Side-chain replacements in a minibinder against ribonuclease P protein

The target was the protein component of ribonuclease P from Actinomycetes, the enzyme that matures the 5′ ends of transfer RNAs. Its site was a largely helical, arginine-rich surface, addressed by a 75-residue minibinder.

Target sequence: MLPPAARLRRRAEFAATTRGGRRAGRGSLVVHLAPPDGDATVPRVGFAVSRAVGNAVVRNTVRRRLRHLVRDRLDTLPDGSTLVVRALPAAAERTFQELARDLDAALTAAREPRRGGPRQPGRTGMKARRSGGAS

Starting binder: HEEEAGELSEEERERLILRALARMRALLESGAMPYTFEGFDRFVRRFTRINGLQLTEDEEEILDDFFFELRNAAQ

Here is the predicted structure of the unmutated complex.
Amino acid sequence: MLPPAARLRRRAEFAATTRGGRRAGRGSLVVHLAPPDGDATVPRVGFAVSRAVGNAVVRNTVRRRLRHLVRDRLDTLPDGSTLVVRALPAAAERTFQELARDLDAALTAAREPRRGGPRQPGRTGMKARRSGGAS
Amino acid sequence: HEEEAGELSEEERERLILRALARMRALLESGAMPYTFEGFDRFVRRFTRINGLQLTEDEEEILDDFFFELRNAAQ
């Protein structure tokens, strides 16, 4: 169940999750998973299905499928986290089961620790400062 | 200037949504609609076509939540 409190409603929250969350793309989906912000305990989820996916009927279908799939997976998300699920154009061609596989793979990748293992801190002082100047 | 849109009032949309919920329950309880995503998807598409409207995201979620409740209660 996606209770009303489990939905991302504000444009600013979408932007914050997309900019600050862990990004993982698999198949027809890109997910952004951001850590808890504040005292919320229930994960909050939003969906981004652009016009490139298809007409309004197609987009509504894709969104409906994704909402259904995410509902069964809310317990796998960190408490209070936020999730944005973005559909790529290929999502319109997926079966329901193929979307489920894409979603599971993307969520698994987004929940893994960044680069998991310990990294040598002595990798040169030149830090690749990737300014997030995307807009 | 914004009042020329041929939109349903908030009350009219609410009444339509309540009708959708009642119809969904009736179809599920009678067995005319299966407790599957495919059944739910077909219901939504038919309801919107018959009433000549497009559901908002909030309205879509209301229907989805109700379907899930009914499916869960039927287990």

The binder's second and third helices lay against target residues R63, R64, R65, R67, H68 and R71, with R7 and F96 nearby. All structures and effects described here were computed, and none was confirmed by experiment. Each mutant was made from, and compared with, the best design so far, called the current lead.

1. The first mutant combined Q54→L and E61→R. Binder Q54, in a loop, had grazed target A56 and N60, while E61 in helix 3 had lain against target R7 and R67, forming a salt bridge with R7. The pair was predicted to improve binding and became the current lead. L54 packed against target A56 and V57, and the neighbouring L55 backbone gained a hydrogen bond to target N60. Better loop packing may have outweighed placing R61 near the like charges of target R7 and R9.

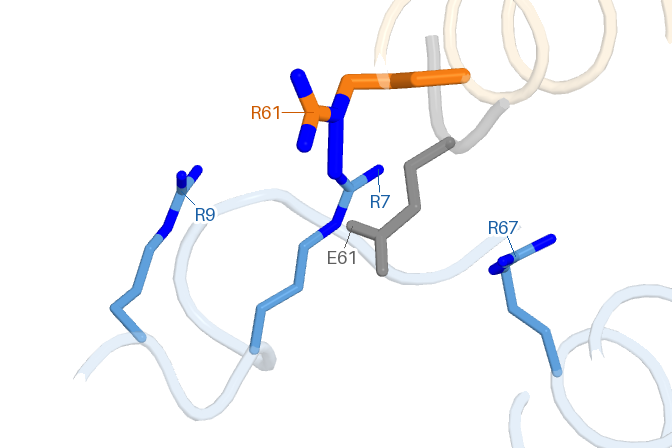
E61→R near target R7, R9 and R67, with the old side chain gray, the new one orange and target residues blue. These views use one predicted model apiece and draw its polar contacts as dashes; the text goes by what most predictions agree on, which may be fewer bonds.

2. H1→Q was paired with D64→Q. Binder H1 had no lasting contact, whereas D64 in helix 3 touched target M1, formed a salt bridge with R67 and hydrogen-bonded to H68. The predicted effect was very harmful, and no reliable complex emerged. Losing the carboxylate was a plausible contributor.

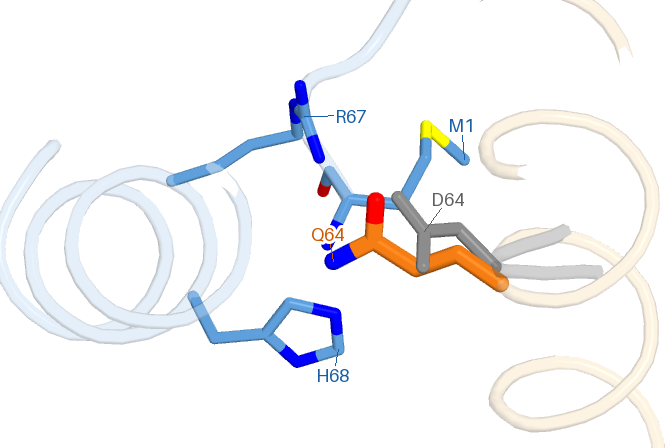
D64→Q laid onto the earlier pose, with target M1, R67 and H68.

3. V44→E and R45→W altered helix 2, where valine had rested on target R64 and arginine had touched target T61, close to R65. This mutant was predicted to impair binding severely and had no dependable pose. Either a charge at a nonpolar contact or the bulky indole could have been responsible.

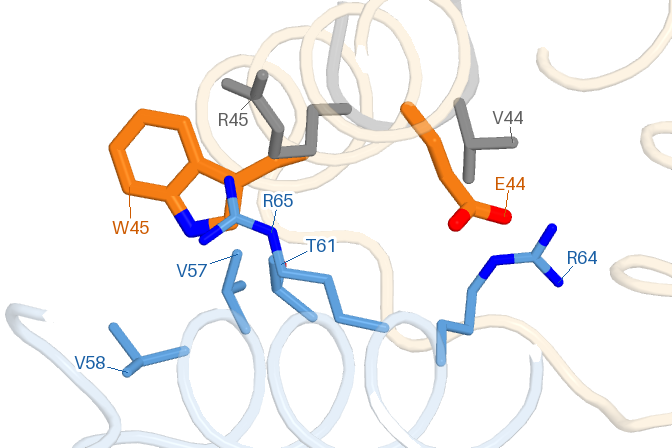
V44→E and R45→W with target V57, T61, R64 and R65.

4. E57→G and F68→H changed helix 3. The glutamate had only brushed target R63 and R67, and the phenylalanine had packed against target H68 and R71. Together they were predicted to be harmful. The new histidine hydrogen-bonded to target R71 but no longer packed against target H68, and glycine made no lasting contact. Reduced packing or a more flexible helix might explain the loss.

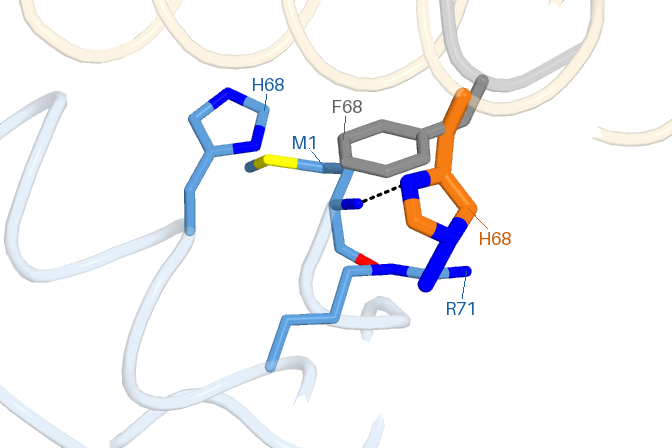
F68→H with target M1, H68 and R71.

5. L55→K and D65→M replaced a loop residue whose backbone bonded to target N60 and a helix 3 residue touching target M1. Binding was predicted to suffer. Neither new residue held a contact, and the pose shifted, gaining contacts elsewhere but breaking the salt bridge from binder E60 to target R64. Leucine may have helped to seat the loop.

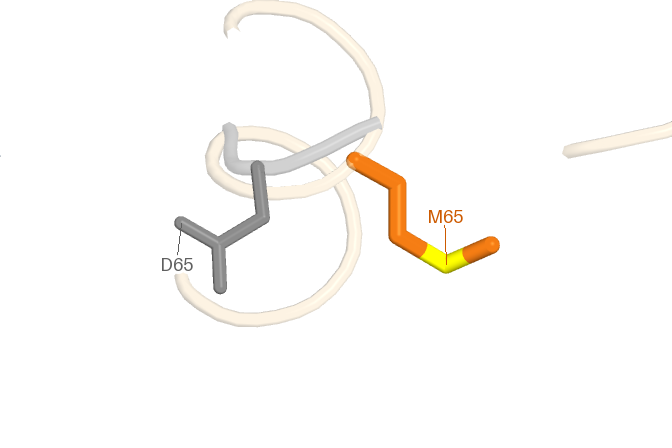
D65→M, with the old binder laid onto the new pose and no target residue near enough to draw.

6. The next replacements were F37→R and E60→Q. Binder F37 in helix 2 had nestled among target R64, R65, H68 and F96, and E60 in helix 3 had paired with R64. The mutant was predicted to be very harmful and could not be placed with confidence. Adding a positive charge and removing a negative one probably both suited this basic surface poorly.

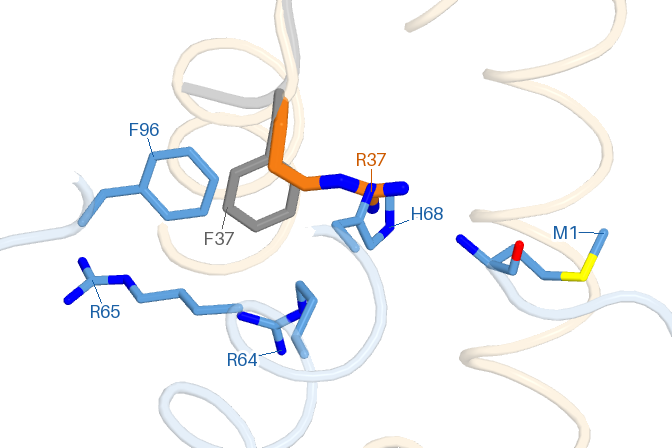
F37→R laid onto the earlier pose, with target R64, R65, H68 and F96.

7. F37→I and D64→E changed the same phenylalanine and the aspartate bonded to target R67 and H68. The combination was predicted to impair binding. E64 preserved both polar bonds, but I37 reached only target H68 and F96. The missing ring's contacts with target R64 and R65 seemed the likelier cost.

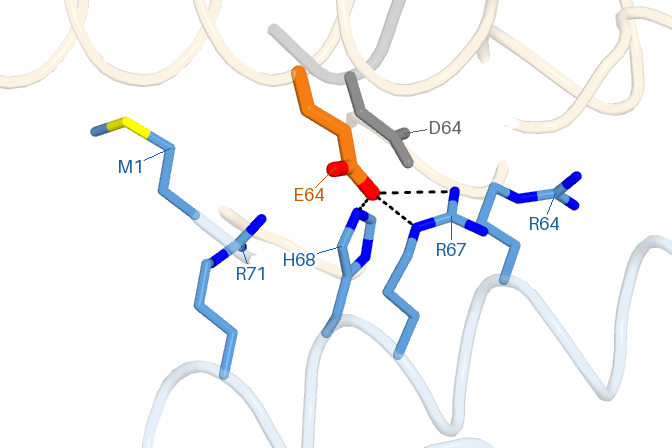
D64→E with target M1, R67 and H68.

8. F37→E accompanied V44→I, altering two helix 2 residues that packed against target R64. A large impairment was predicted, with no trustworthy pose. Although glutamate complemented the site's charge, it presumably could not supply the ring's broad surface; the isoleucine's share remained unknown.

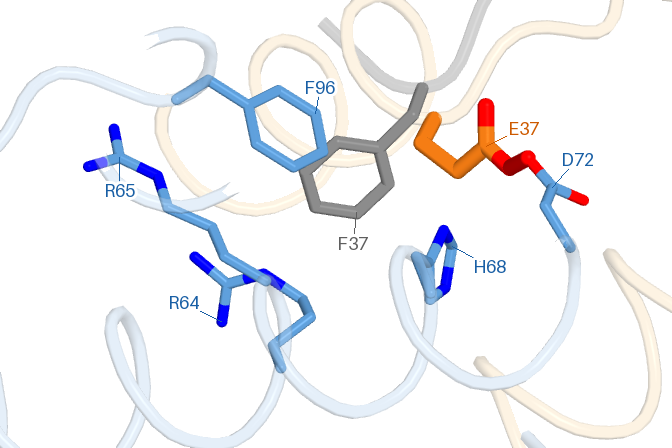
F37→E with target R64, R65, H68 and F96.

9. F68→K alone replaced the ring lying against target H68 and R71. It was predicted to be harmful. Lysine still touched target R71 but brought a like charge beside it, and binder F40 and L55 lost their contacts, although others formed. A neutral ring apparently fitted here better than a cation.

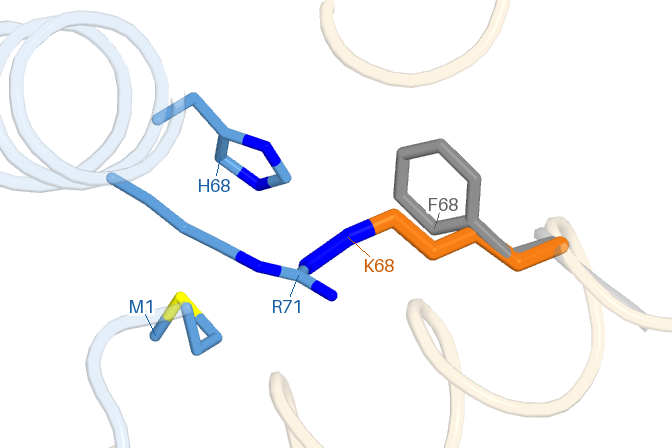
F68→K with target M1, H68 and R71, the old binder laid onto the new pose.

10. D64→L, also made singly, removed the carboxylate that engaged target R67 and H68. The replacement was predicted to impair binding. Leucine touched only target M1, and binder F68 lost its contact with target R71. This supported a need for polar bonding here, though it did not explain the larger loss in mutant 2.

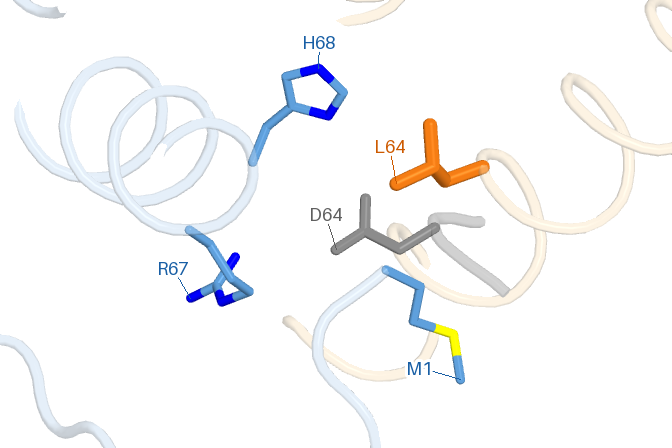
D64→L with target M1, R67 and H68.

11. D41→Q and L54→H replaced the helix 2 aspartate bridging target R64 and R65 and the loop leucine resting on target A56 and V57. The pair was predicted to be strongly harmful, leaving no credible complex. Ionic pairing and nonpolar packing were probably both weakened, in unknown proportions.

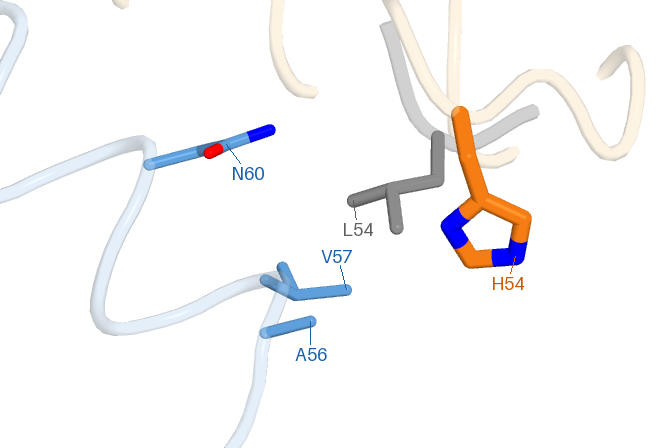
L54→H laid onto the earlier pose, with target A56, V57 and N60.

12. F37→L and E60→D changed two binder residues in contact with target R64. The prediction was for impaired binding. D60 formed salt bridges with target R64 and R67, whereas L37, like isoleucine before it, retained only target H68 and F96. Hydrophobicity alone thus seemed insufficient at position 37.

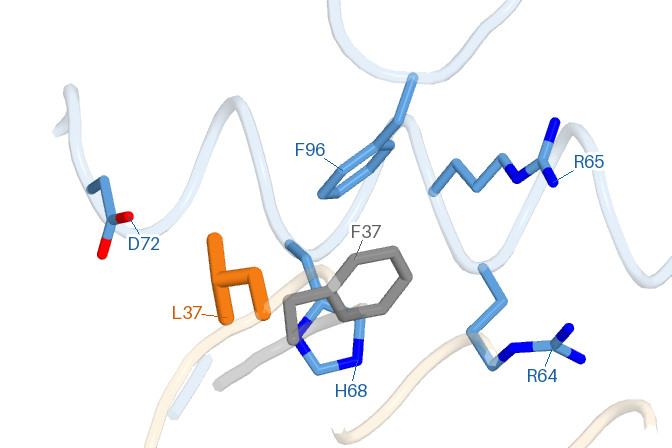
F37→L with target R64, R65, H68 and F96.

13. E57→D shortened a helix 3 side chain that had scarcely reached target R63 and R67. It was predicted to be helpful, and the mutant became the current lead. D57 formed a salt bridge with target R67, while binder D64 lost its own. The shorter side chain probably held its charge in a better position.

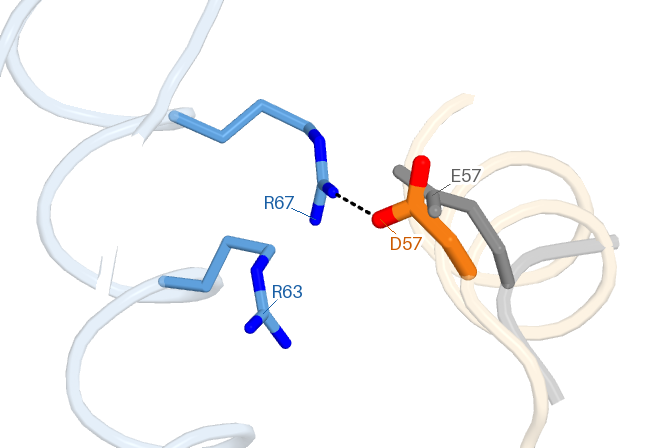
E57→D with target R63 and R67.

14. E60→K and F68→S replaced the acid paired with target R64 and the ring lying on target R71. Binding was predicted to be greatly impaired, and no convincing pose was found. Charge reversal beside an arginine and loss of aromatic packing were both plausible causes.

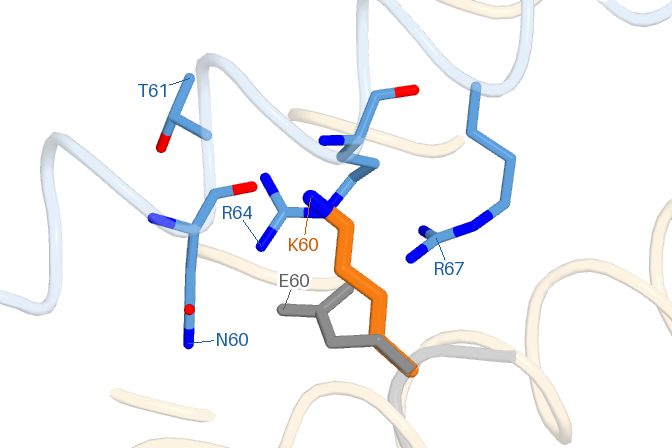
E60→K laid onto the earlier pose, with target R64 and R67.

15. F37→N and E38→Y changed the ring among target R64, R65, H68 and F96, and its neighbour, which grazed F96. This mutant was predicted to be very harmful, and its placement was unreliable. Small, polar asparagine probably could not fill the ring's place, and an adjacent tyrosine offered no evident rescue.

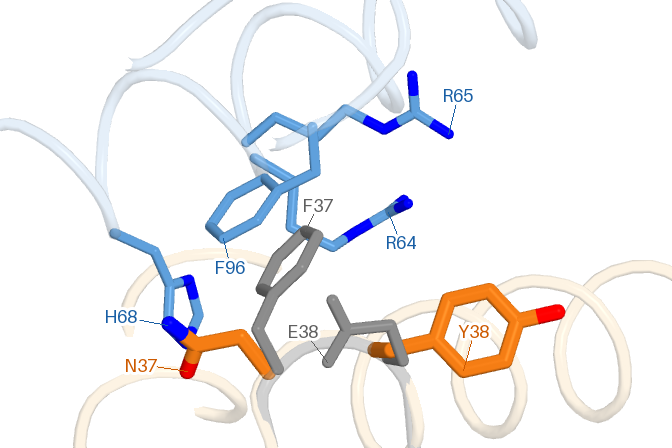
F37→N and E38→Y laid onto the earlier pose, with target R64, R65, H68 and F96.

16. E4→Y was combined with R45→K. Binder E4, in a loop, had no persistent contact, and R45 sat near the like-charged target R64. The pair was predicted to improve binding and was carried forward. Y4 remained off the interface, and K45 only skimmed target T61 and R64. Repulsion may have eased, but neither replacement was tested alone.

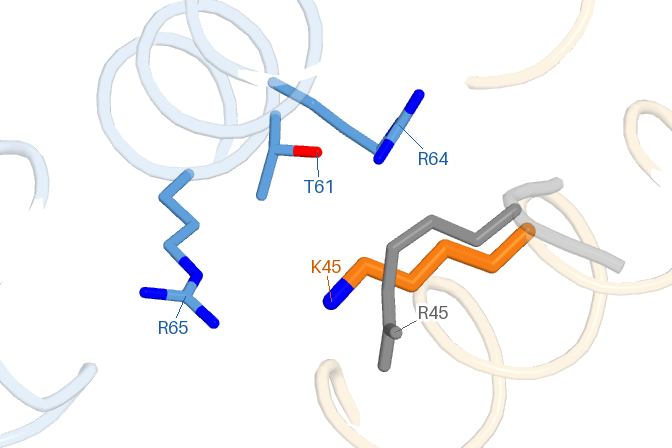
R45→K with target T61, R64 and R65.

17. T48→N and I50→E altered helix 2 residues with no stable target contact. They were predicted to be helpful and were retained. Neither new residue engaged the target, and binder K45 now lay close to the positive charge of target R64, so the contacts did not explain the gain.

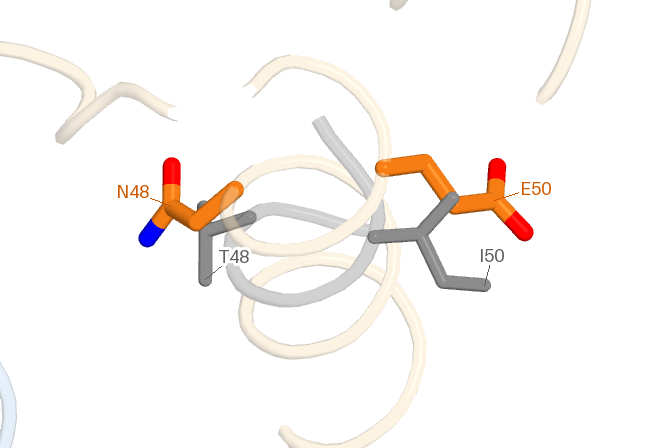
T48→N and I50→E, with no target residue near enough to draw.

Mutant 17 was the best design overall, with a confidently modelled interface and far better predicted binding than the start. It carried E4→Y, R45→K, T48→N, I50→E, Q54→L, E57→D and E61→R.

Final binder: HEEYAGELSEEERERLILRALARMRALLESGAMPYTFEGFDRFVKRFNRENGLLLTDDEERILDDFFFELRNAAQ

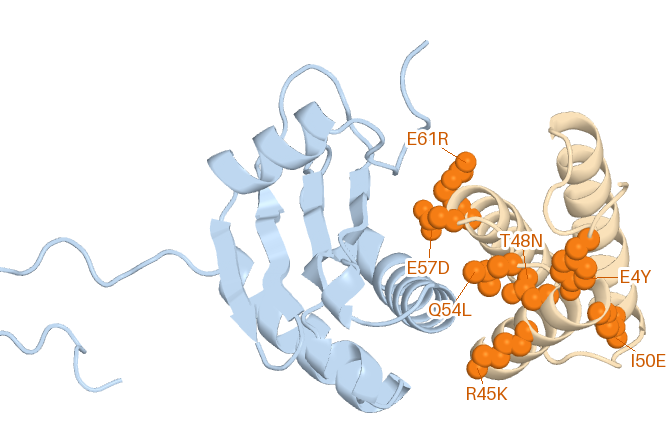
The whole final complex, with the target pale blue, the binder pale orange and side chains that differ from the start as orange spheres.

For this target, the predictions favored aromatic packing surrounded by well-placed acids. Phenylalanine was preferred at binder position 37, against target R64, R65, H68 and F96, and at 68, against target H68 and R71. Binder F40 and V44 added packing on target R64, while L54 covered target A56 and V57 and the L55 backbone bonded to target N60. Among the binder's acids, D41 and E60 paired with target R64, D57 with R67, and D64 with H68 and R71. Only positions 57, 64 and 68 were tested singly, so the other preferences were less certain. The predictions argued against replacing either ring at 37 or 68, making the loop leucines polar, or removing the acids at 41, 60 and 64. Positive charge was tolerated at binder positions 45 and 61, but appeared best avoided at 37, 60 and 68.